Nanobody variants against a DUF3718 domain-containing protein

Target, a DUF3718 domain-containing protein from Gammaproteobacteria: MKFFASILASFLVVMTLSYSPAVKSADVGALLAGICDNVAADNKGRFRKKLKEAGVKLRDIYDGISCGGQNLVRHAIKTGSAKTGAYIVKRMPASHFAGSGDAEWATGNGFADSPIVTAIAER

Starting nanobody, numbered sequentially along its chain: AVQLQASGGGFVQPGGSLRLSCAASGFTSPIPLMGWFRQAPGKEREFVSAIIMNGGNAYYADSVKGRFTISRDNSKNTVYLQMNSLRAEDTATYYCAALLKFYDYNPDDYDYWGQGTQVTVSS

Structure prediction before any mutation:
């Protein structure tokens, strides 16, 4: 019985090393990979986990995030990601949205009724 | 013109210290992430350290953690790498790099690269 457990553990270790040897755990760019997809899926939990794993505040990295040419809040509006979008708005300083043009952009692109646009107005 | 100018390399005995500098010039927007990579002859380029310029969060490869410290001076648009307890295996050309967007770029490739500065650790 002990020999089977040793063989199984060896296979798992080899397989994980083979599939993840180039994961640069200290490279923050790699840690934030997939953040746009987590927002598009309205997966607030995975979005928050990505920020926590990277050890960053959203406000410190927000201006560096681009999702298909859009900033993060516009990406959330476009994908209808109401829960995650509202969280993004709450986690940014209220002053961020003053003069940003995000609400105007949303209205001009057919998203005037988005709950995220309401959240921006209430900041 | 956009440039990253790395300096501070040299020859040092094992256990010694060096401080690298990388000055960024010609950028029209704040740089979200700057970092250091190194490449020894015949080896692949490897991540050393990175810093989020806003907020100052620092990241390190396991091989240098506890020995190297990255820092920044936003007034000079400059990052530093303090390298202590240097070993022969730290011998490499050290490259400074800058990443302007976290998601729309390959997280393994930075947008801009400096010329490099040689670090040689030898008795």
């Amino acid at each position: 019985m002990k020999f089977f457990a040793s063989i199984l553990a060896s296979f798992l270790v080899v397989m994980t090393l083979s599939y993840s040897p180039a994961v640069k755990s200290a490279d923050v760019g790699a840690l934030l990979a997939g953040i746009c997809d987590n927002v598009a899926a309205d997966n607030k939990g995975r979005f928050r986990k990505k920020l926590k794993e990277a050890g960053v505040k959203l406000r410190d990295i927000y201006d560096g995030i681009s999702c298909g040419g859009q900033n993060l809040v516009r990406h959330a509006i476009k994908t209808g990601s109401a829960k995650t979008g509202a969280y993004i708005v709450k986690r940014m300083p209220a002053s961020h949205f003053a003069g940003s043009g995000d609400a105007e952009w949303a209205t001009g692109n057919g998203f005037a009724d988005s709950p995220i646009v309401t959240a921006i107005a209430e900041r | 013109a956009v440039q990253l100018q790395a300096s501070g390399g040299g020859f040092v005995q094992p256990g010694g210290s060096l401080r690298l500098s990388c000055a960024a010039s010609g950028f029209t927007s704040p740089i979200p992430l700057m970092g250091w990579f190194r490449q020894a002859p015949g080896k692949e380029r490897e991540f050393v350290s990175a810093i989020i310029m806003n907020g100052g969060n620092a990241y390190y490869a396991d091989s240098v953690k506890g020995r190297f410290t990255i820092s920044r001076d936003n007034s000079k648009n400059t990052v530093y790498l303090q390298m202590n307890s240097l070993r022969a295996e730290d011998t490499a050309t050290y490259y400074c790099a800058a990443l302007l967007k976290f998601y729309d770029y390959n997280p393994d490739d930075y947008d801009y690269w400096g010329q490099g500065t040689q670090v040689t650790v030898s008795s």

Every gain, loss or lack of change described here is a computational estimate, and the structures too are modelled rather than measured.

Variant 1. N54E in CDR2 is combined with P107L and Y110K in CDR3. In the starting nanobody, N54 rests against target D60, P107 grazes target G29, A30 and A33, and Y110 just reaches target D27. Computed binding goes down sharply, and the start remains the working design. The variant has no reliable modelled placement on the target, and the loss cannot be assigned to any single mutation.

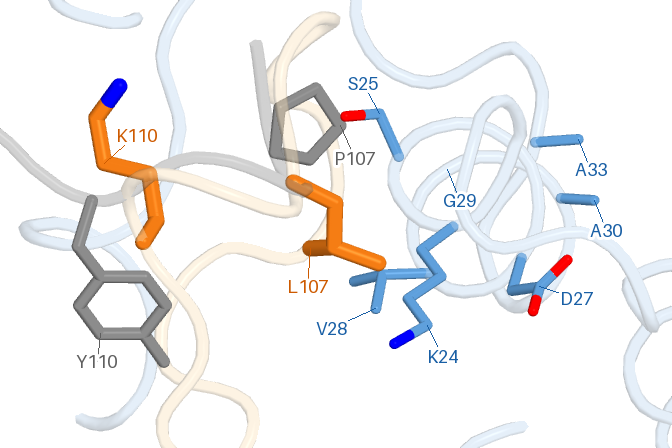
P107L and Y110K near target D27, G29, A30 and A33, with old side chains in gray, new ones in orange and target residues in blue. Here and below, any dashes link polar atoms that lie close in one sampled model; the description keeps to bonds found in a majority of the models.

Variant 2. P107H replaces the CDR3 proline that lightly brushes target G29, A30 and A33. Computed binding is about the same, and the mutation is not kept. The histidine makes similarly faint contact with target D27, G29 and A30, while binder I52 picks up target D60. Position 107 probably lies at the rim of the interface, where a larger side chain fits but adds little.

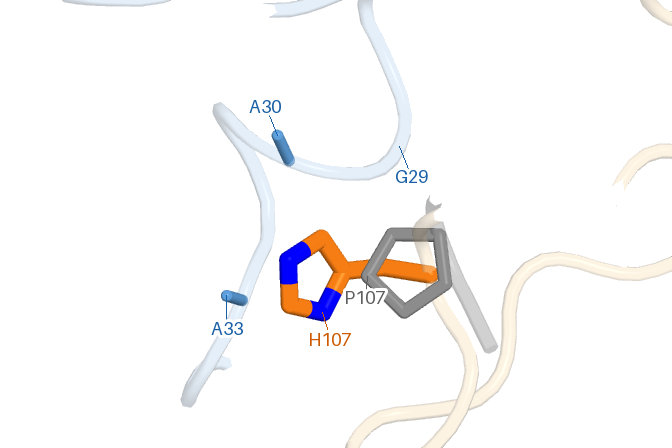
P107H beside target G29, A30 and A33, with the old binder laid onto the new pose.

Variant 3. Y110D puts an acid in place of the CDR3 tyrosine at the edge of target D27. The result is expected to be a much weaker binder, so Y110 stays. No dependable pose emerges. Repulsion from target D27 is plausible, especially with binder D108 already near it. However, variant 1 includes the opposite charge here and also fares poorly, so the aromatic ring may matter in itself, perhaps by supporting the shape of CDR3. Its slight target contact does not explain so large an effect.

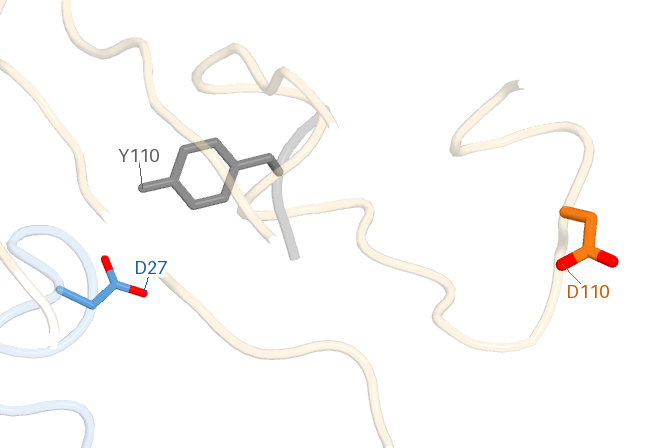
Y110D and target D27, with the variant laid onto the earlier design's pose.

Variant 4. N54K lengthens the CDR2 side chain lying against target D60 and gives it a positive charge. Computed binding hardly moves, and the working design keeps N54. The lysine still touches target D60 and forms a salt bridge with target D63, but the nanobody shifts and its K101 leaves target S66. An exposed salt bridge often gains little over the same charges in water, and the lost packing may offset what it does gain.

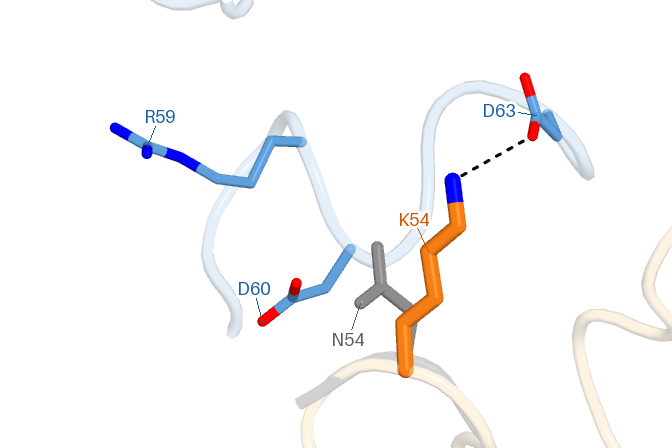
N54K near target R59, D60 and D63, with the old binder laid onto the new pose.

Variant 5. P32F introduces an aromatic ring in CDR1, where the proline packs only against target G64. Computed binding goes up markedly, and this becomes the working design. F32 keeps target G64 and also reaches target L32 and I61, nonpolar residues in helices. Binder K101 gains target I65, and binder F102 adds a backbone hydrogen bond with target S66. Meanwhile, binder I52 loses target V56 and I61, and F102 also gives up target I61. The likely benefit is that the ring covers a hydrophobic patch beyond the proline's reach.

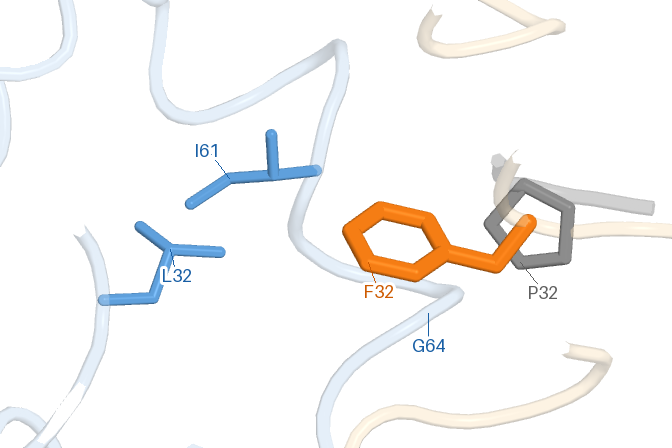
P32F with target L32, I61 and G64.

Variant 6. K101W replaces a CDR3 lysine that hydrogen-bonds to the backbone of target D63 and lies along target G64, I65 and S66. This variant is expected to be a far weaker binder than the working design and is set aside. Its pose is too uncertain to give contacts. A slim, flexible lysine can follow the target's main chain, whereas the broad, rigid indole probably cannot fit the same space.

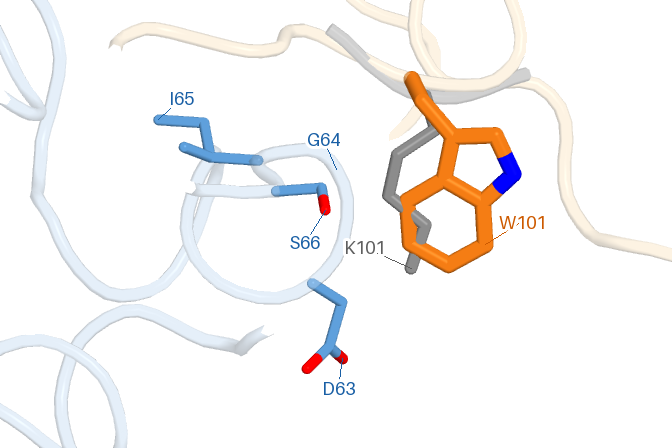
K101W beside target D63, G64, I65 and S66, with the variant laid onto the earlier design's pose.

Variant 7. F102I changes the CDR3 residue that contacts target G29, L32 and I65 and pairs its backbone with those of target G64 and S66. Computed binding goes down, and F102 is retained. The isoleucine preserves the backbone pairing but packs only against target L32. As the pose shifts, binder F32 loses target L32, binder K101 loses target I65, and binder N54 loses a hydrogen bond to the backbone of target D60. Hydrophobicity alone seems insufficient here, since the shorter, branched side chain covers less surface than the ring.

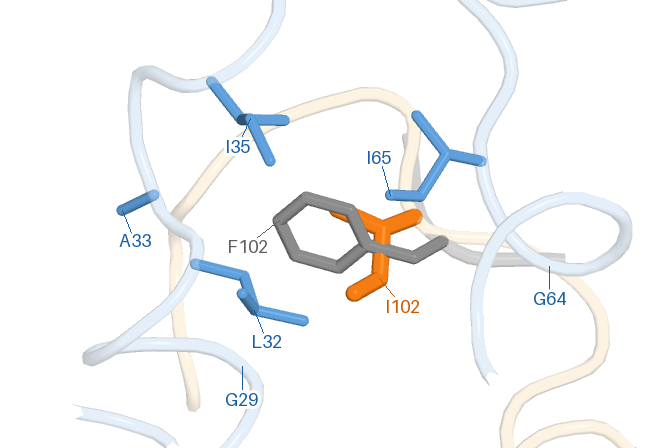
F102I among target G29, L32, G64 and I65.

Variant 8. N54K in CDR2 comes with L99P and F102L in CDR3. N54 touches target D60 and bonds to its backbone, L99 has no persistent target contact, and F102 sits against target G29, L32 and I65. A much weaker binder is expected, and none of these mutations carries forward. In a shifted pose, K54 touches target D60 without the hydrogen bond, and P99 remains off the target. L102 moves to target V28, I61 and G64 and loses the backbone bond to target S66. Removing the ring probably contributes, and proline may distort CDR3, but the effects are not separated.

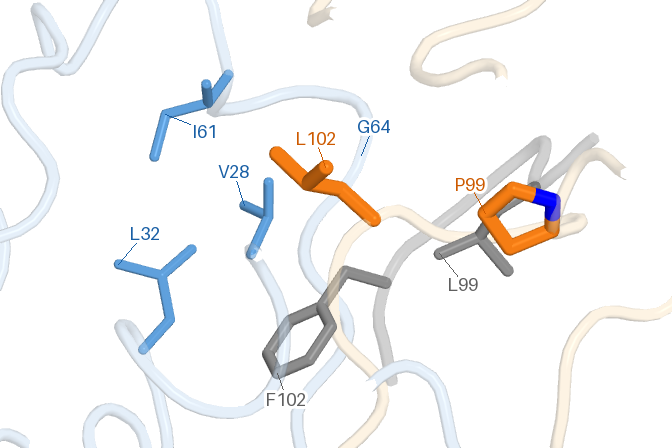
F102L and L99P with target V28, L32, I61 and G64, the old binder laid onto the new pose.

Variant 9. G55R adds a long, positive side chain at a CDR2 glycine that only skims target D60. Computed binding goes down steeply, leaving the working design as it is. The arginine forms a salt bridge with target D60, which binder I52 and N57 now also contact. However, the pose moves: binder F32 loses target L32, I52 loses target V28, and binder N54 loses its bond to the target D60 backbone. The charge pair appears to come at the cost of more valuable nonpolar packing, and the loop may also need glycine's flexibility.

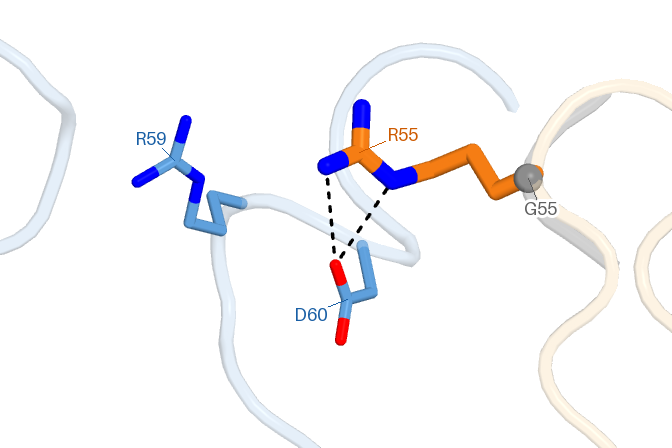
G55R near target R59 and D60, with the old binder laid onto the new pose.

Variant 10. N57T alters the CDR2 asparagine that hydrogen-bonds to the backbone of target G55. The variant is expected to be a stronger binder, and N57T joins P32F in the working design. The threonine trades that bond for packing against target V56. The pose shifts, with binder I52 leaving target V28 and binder N54 losing its bond to the target D60 backbone. Threonine's methyl group may suit the valine better than an amide does, although the contacts only partly explain the gain.

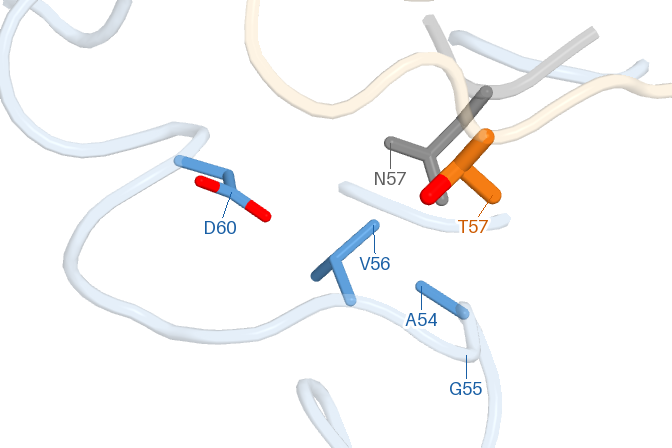
N57T beside target A54, G55, V56 and D60.

Variant 11. G55E in CDR2 is paired with D109G and Y110K in CDR3. In the working design, binder G55 grazes target D60 and Y110 rests on target S25. D109 contacts target A22 and V23 and bonds to the backbone of target V23 and K24. Computed binding goes down by a wide margin, and the variant is dropped. No trustworthy pose is available. The other substitutions at binder positions 55 and 110 also come with large losses, so either site could be responsible, while the share of D109G is unknown.

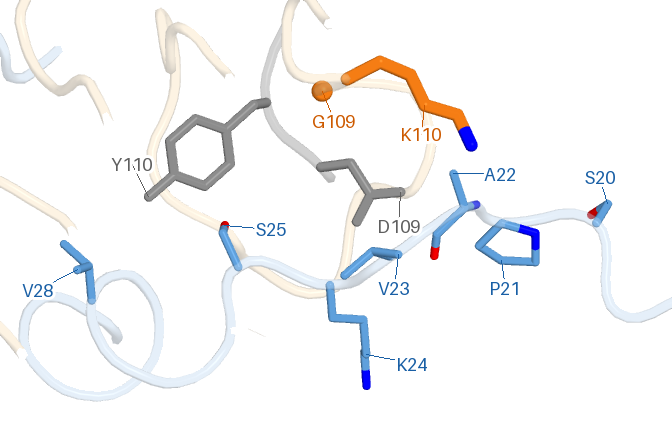
D109G and Y110K near target A22, V23, K24 and S25, with the variant laid onto the earlier design's pose.

Variant 12. Y103T shrinks the CDR3 tyrosine that leans on target S66. Computed binding is essentially unchanged, and the working design keeps Y103. The threonine makes only glancing contact with target S66, which suggests that the tyrosine's packing contributes little.

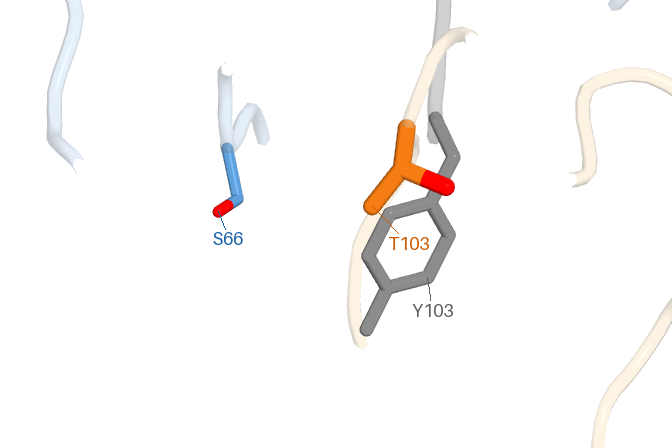
Y103T next to target S66.

Variant 13. F32L in CDR1 is combined with F102I and Y105R in CDR3. F32 covers target L32, I61 and G64, F102 covers target G29, L32 and I65, and Y105 brushes target G68. This combination is expected to be a far weaker binder and is not adopted. In the shifted pose, the new leucine misses target L32, I102 loses target G29 and I65, and R105 finds no stable partner. Binder T57, Y59 and K101 also lose packing. The drop exceeds that of F102I alone on an earlier working design, so F32L, Y105R or both probably add to it.

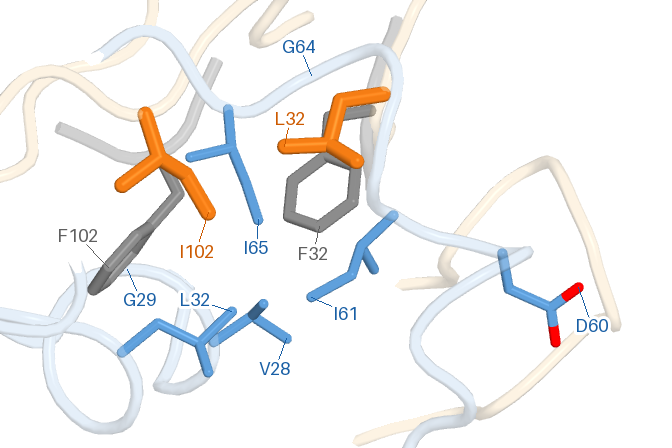
F102I and F32L among target G29, L32, I61, G64 and I65.

Variant 14. F102Q substitutes a polar amide for the CDR3 ring lying against target G29, L32 and I65. Computed binding goes down, so the phenylalanine stays. The glutamine keeps the backbone pairing, touches target G29 and I65, and adds a hydrogen bond to the target G29 backbone. Yet neither it nor binder F32 now packs against target L32. The added bond apparently does not make up for the ring's broad nonpolar surface.

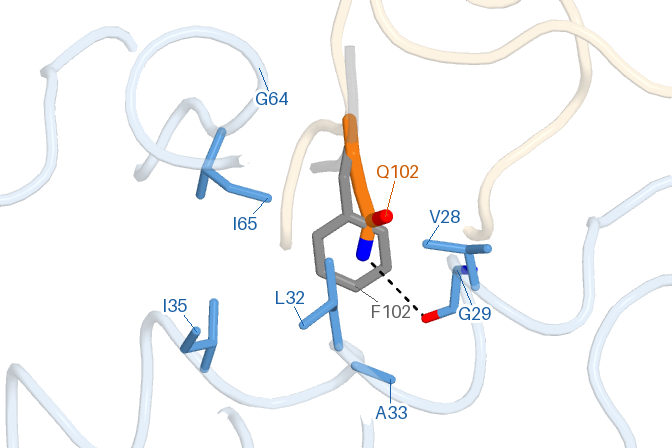
F102Q with target G29, L32, G64 and I65.

Variant 15. T57Y in CDR2 accompanies Y103N and D109E in CDR3. T57 touches target V56, Y103 touches target S66, and D109 engages the target from A22 to K24. Computed binding goes up, and all three mutations enter the working design. Y57 spreads over target G55, V56 and D60, with hydrogen bonds to target D60 and the backbone of target K57. N103 still contacts target S66, while E109 has no lasting target contact. Binder I52 regains target V28, and binder N54 recovers its bond to the target D60 backbone. The tyrosine is a plausible source of the gain, but no variant tests it alone.

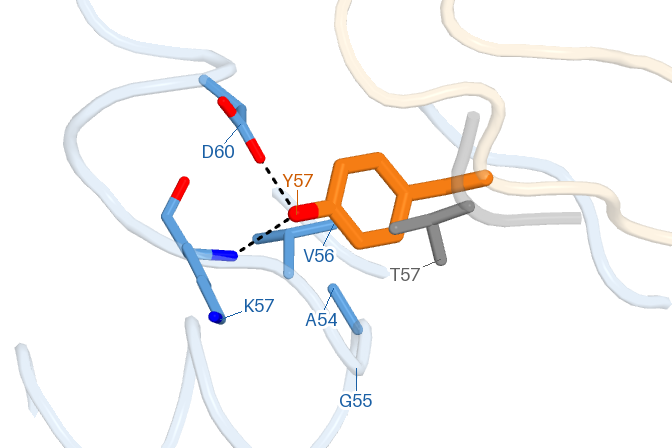
T57Y beside target G55, V56, K57 and D60.

Variant 16. F32H in CDR1 comes with N103L and D104L in CDR3. F32 contacts target L32, I61 and G64, and N103 contacts target S66. D104 nestles against target A33 through C36, bonds to the backbone of target G34, I35 and C36, and pairs its own backbone with target S66. The variant is expected to be a weaker binder and is not kept. The pose shifts, neither leucine holds a target contact, and H32 meets target D63 and G64 instead of the hydrophobic patch. Leucine cannot accept hydrogen bonds through its side chain as aspartate does, and histidine is more polar than phenylalanine, so either change may contribute.

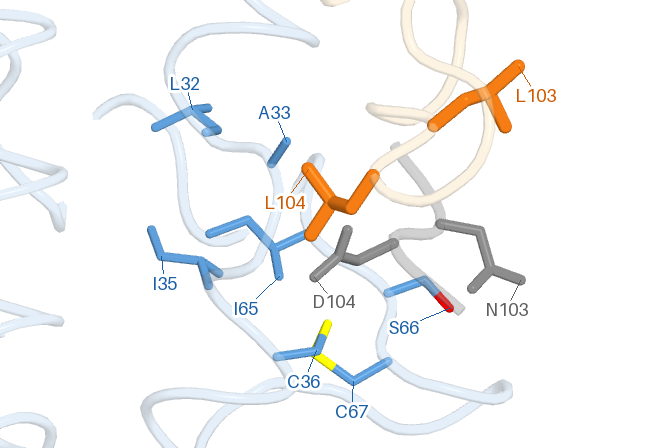
D104L and N103L near target A33, I35, C36 and S66.

The best design overall is variant 15, which differs from the start by P32F, N57Y, Y103N and D109E. It is expected to be a much stronger binder than the starting nanobody, and its interface is predicted with confidence.

Final nanobody: AVQLQASGGGFVQPGGSLRLSCAASGFTSPIFLMGWFRQAPGKEREFVSAIIMNGGYAYYADSVKGRFTISRDNSKNTVYLQMNSLRAEDTATYYCAALLKFNDYNPDEYDYWGQGTQVTVSS

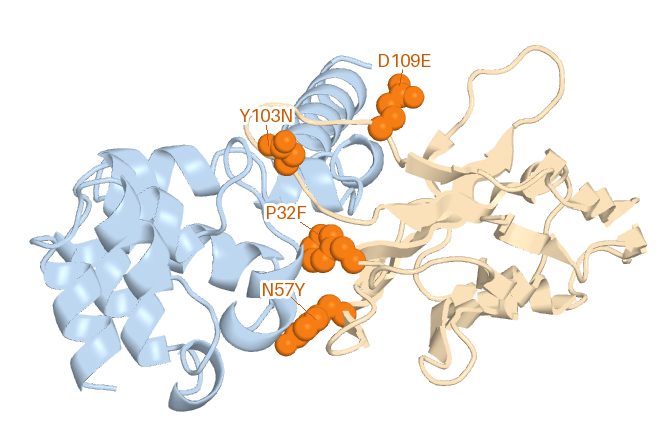
The whole final complex, with the target in pale blue, the binder in pale orange and the side chains that differ from the start as orange spheres.

Against this target, the predictions favor a binder that covers the hydrophobic surface around target L32, I61 and I65 with phenylalanines at binder positions 32 and 102, while pairing its CDR3 backbone with target G64 and S66. At binder position 57 they favor a side chain that packs against target V56: threonine does so, and tyrosine, tested only in combination, adds hydrogen bonds. They also favor keeping the binder's flexible lysine at 101, glycine at 55 and tyrosine at 110.

In the final model, binder D104 bonds to the target backbone from G34 to C36, and binder Y105 bonds to target C36, D37 and H75. Binder L33, I52 and Y59 gather around target V28, and framework F47 covers target S25 to D27. These look worth preserving, though none is tested alone. Binder positions 54, 103 and 107 each tolerate a substitution with little computed effect. The predictions disfavor smaller or more polar replacements for the key phenylalanines, a bulky ring at 101, charged residues at 55 or 110, and new polar contacts made at the expense of hydrophobic packing.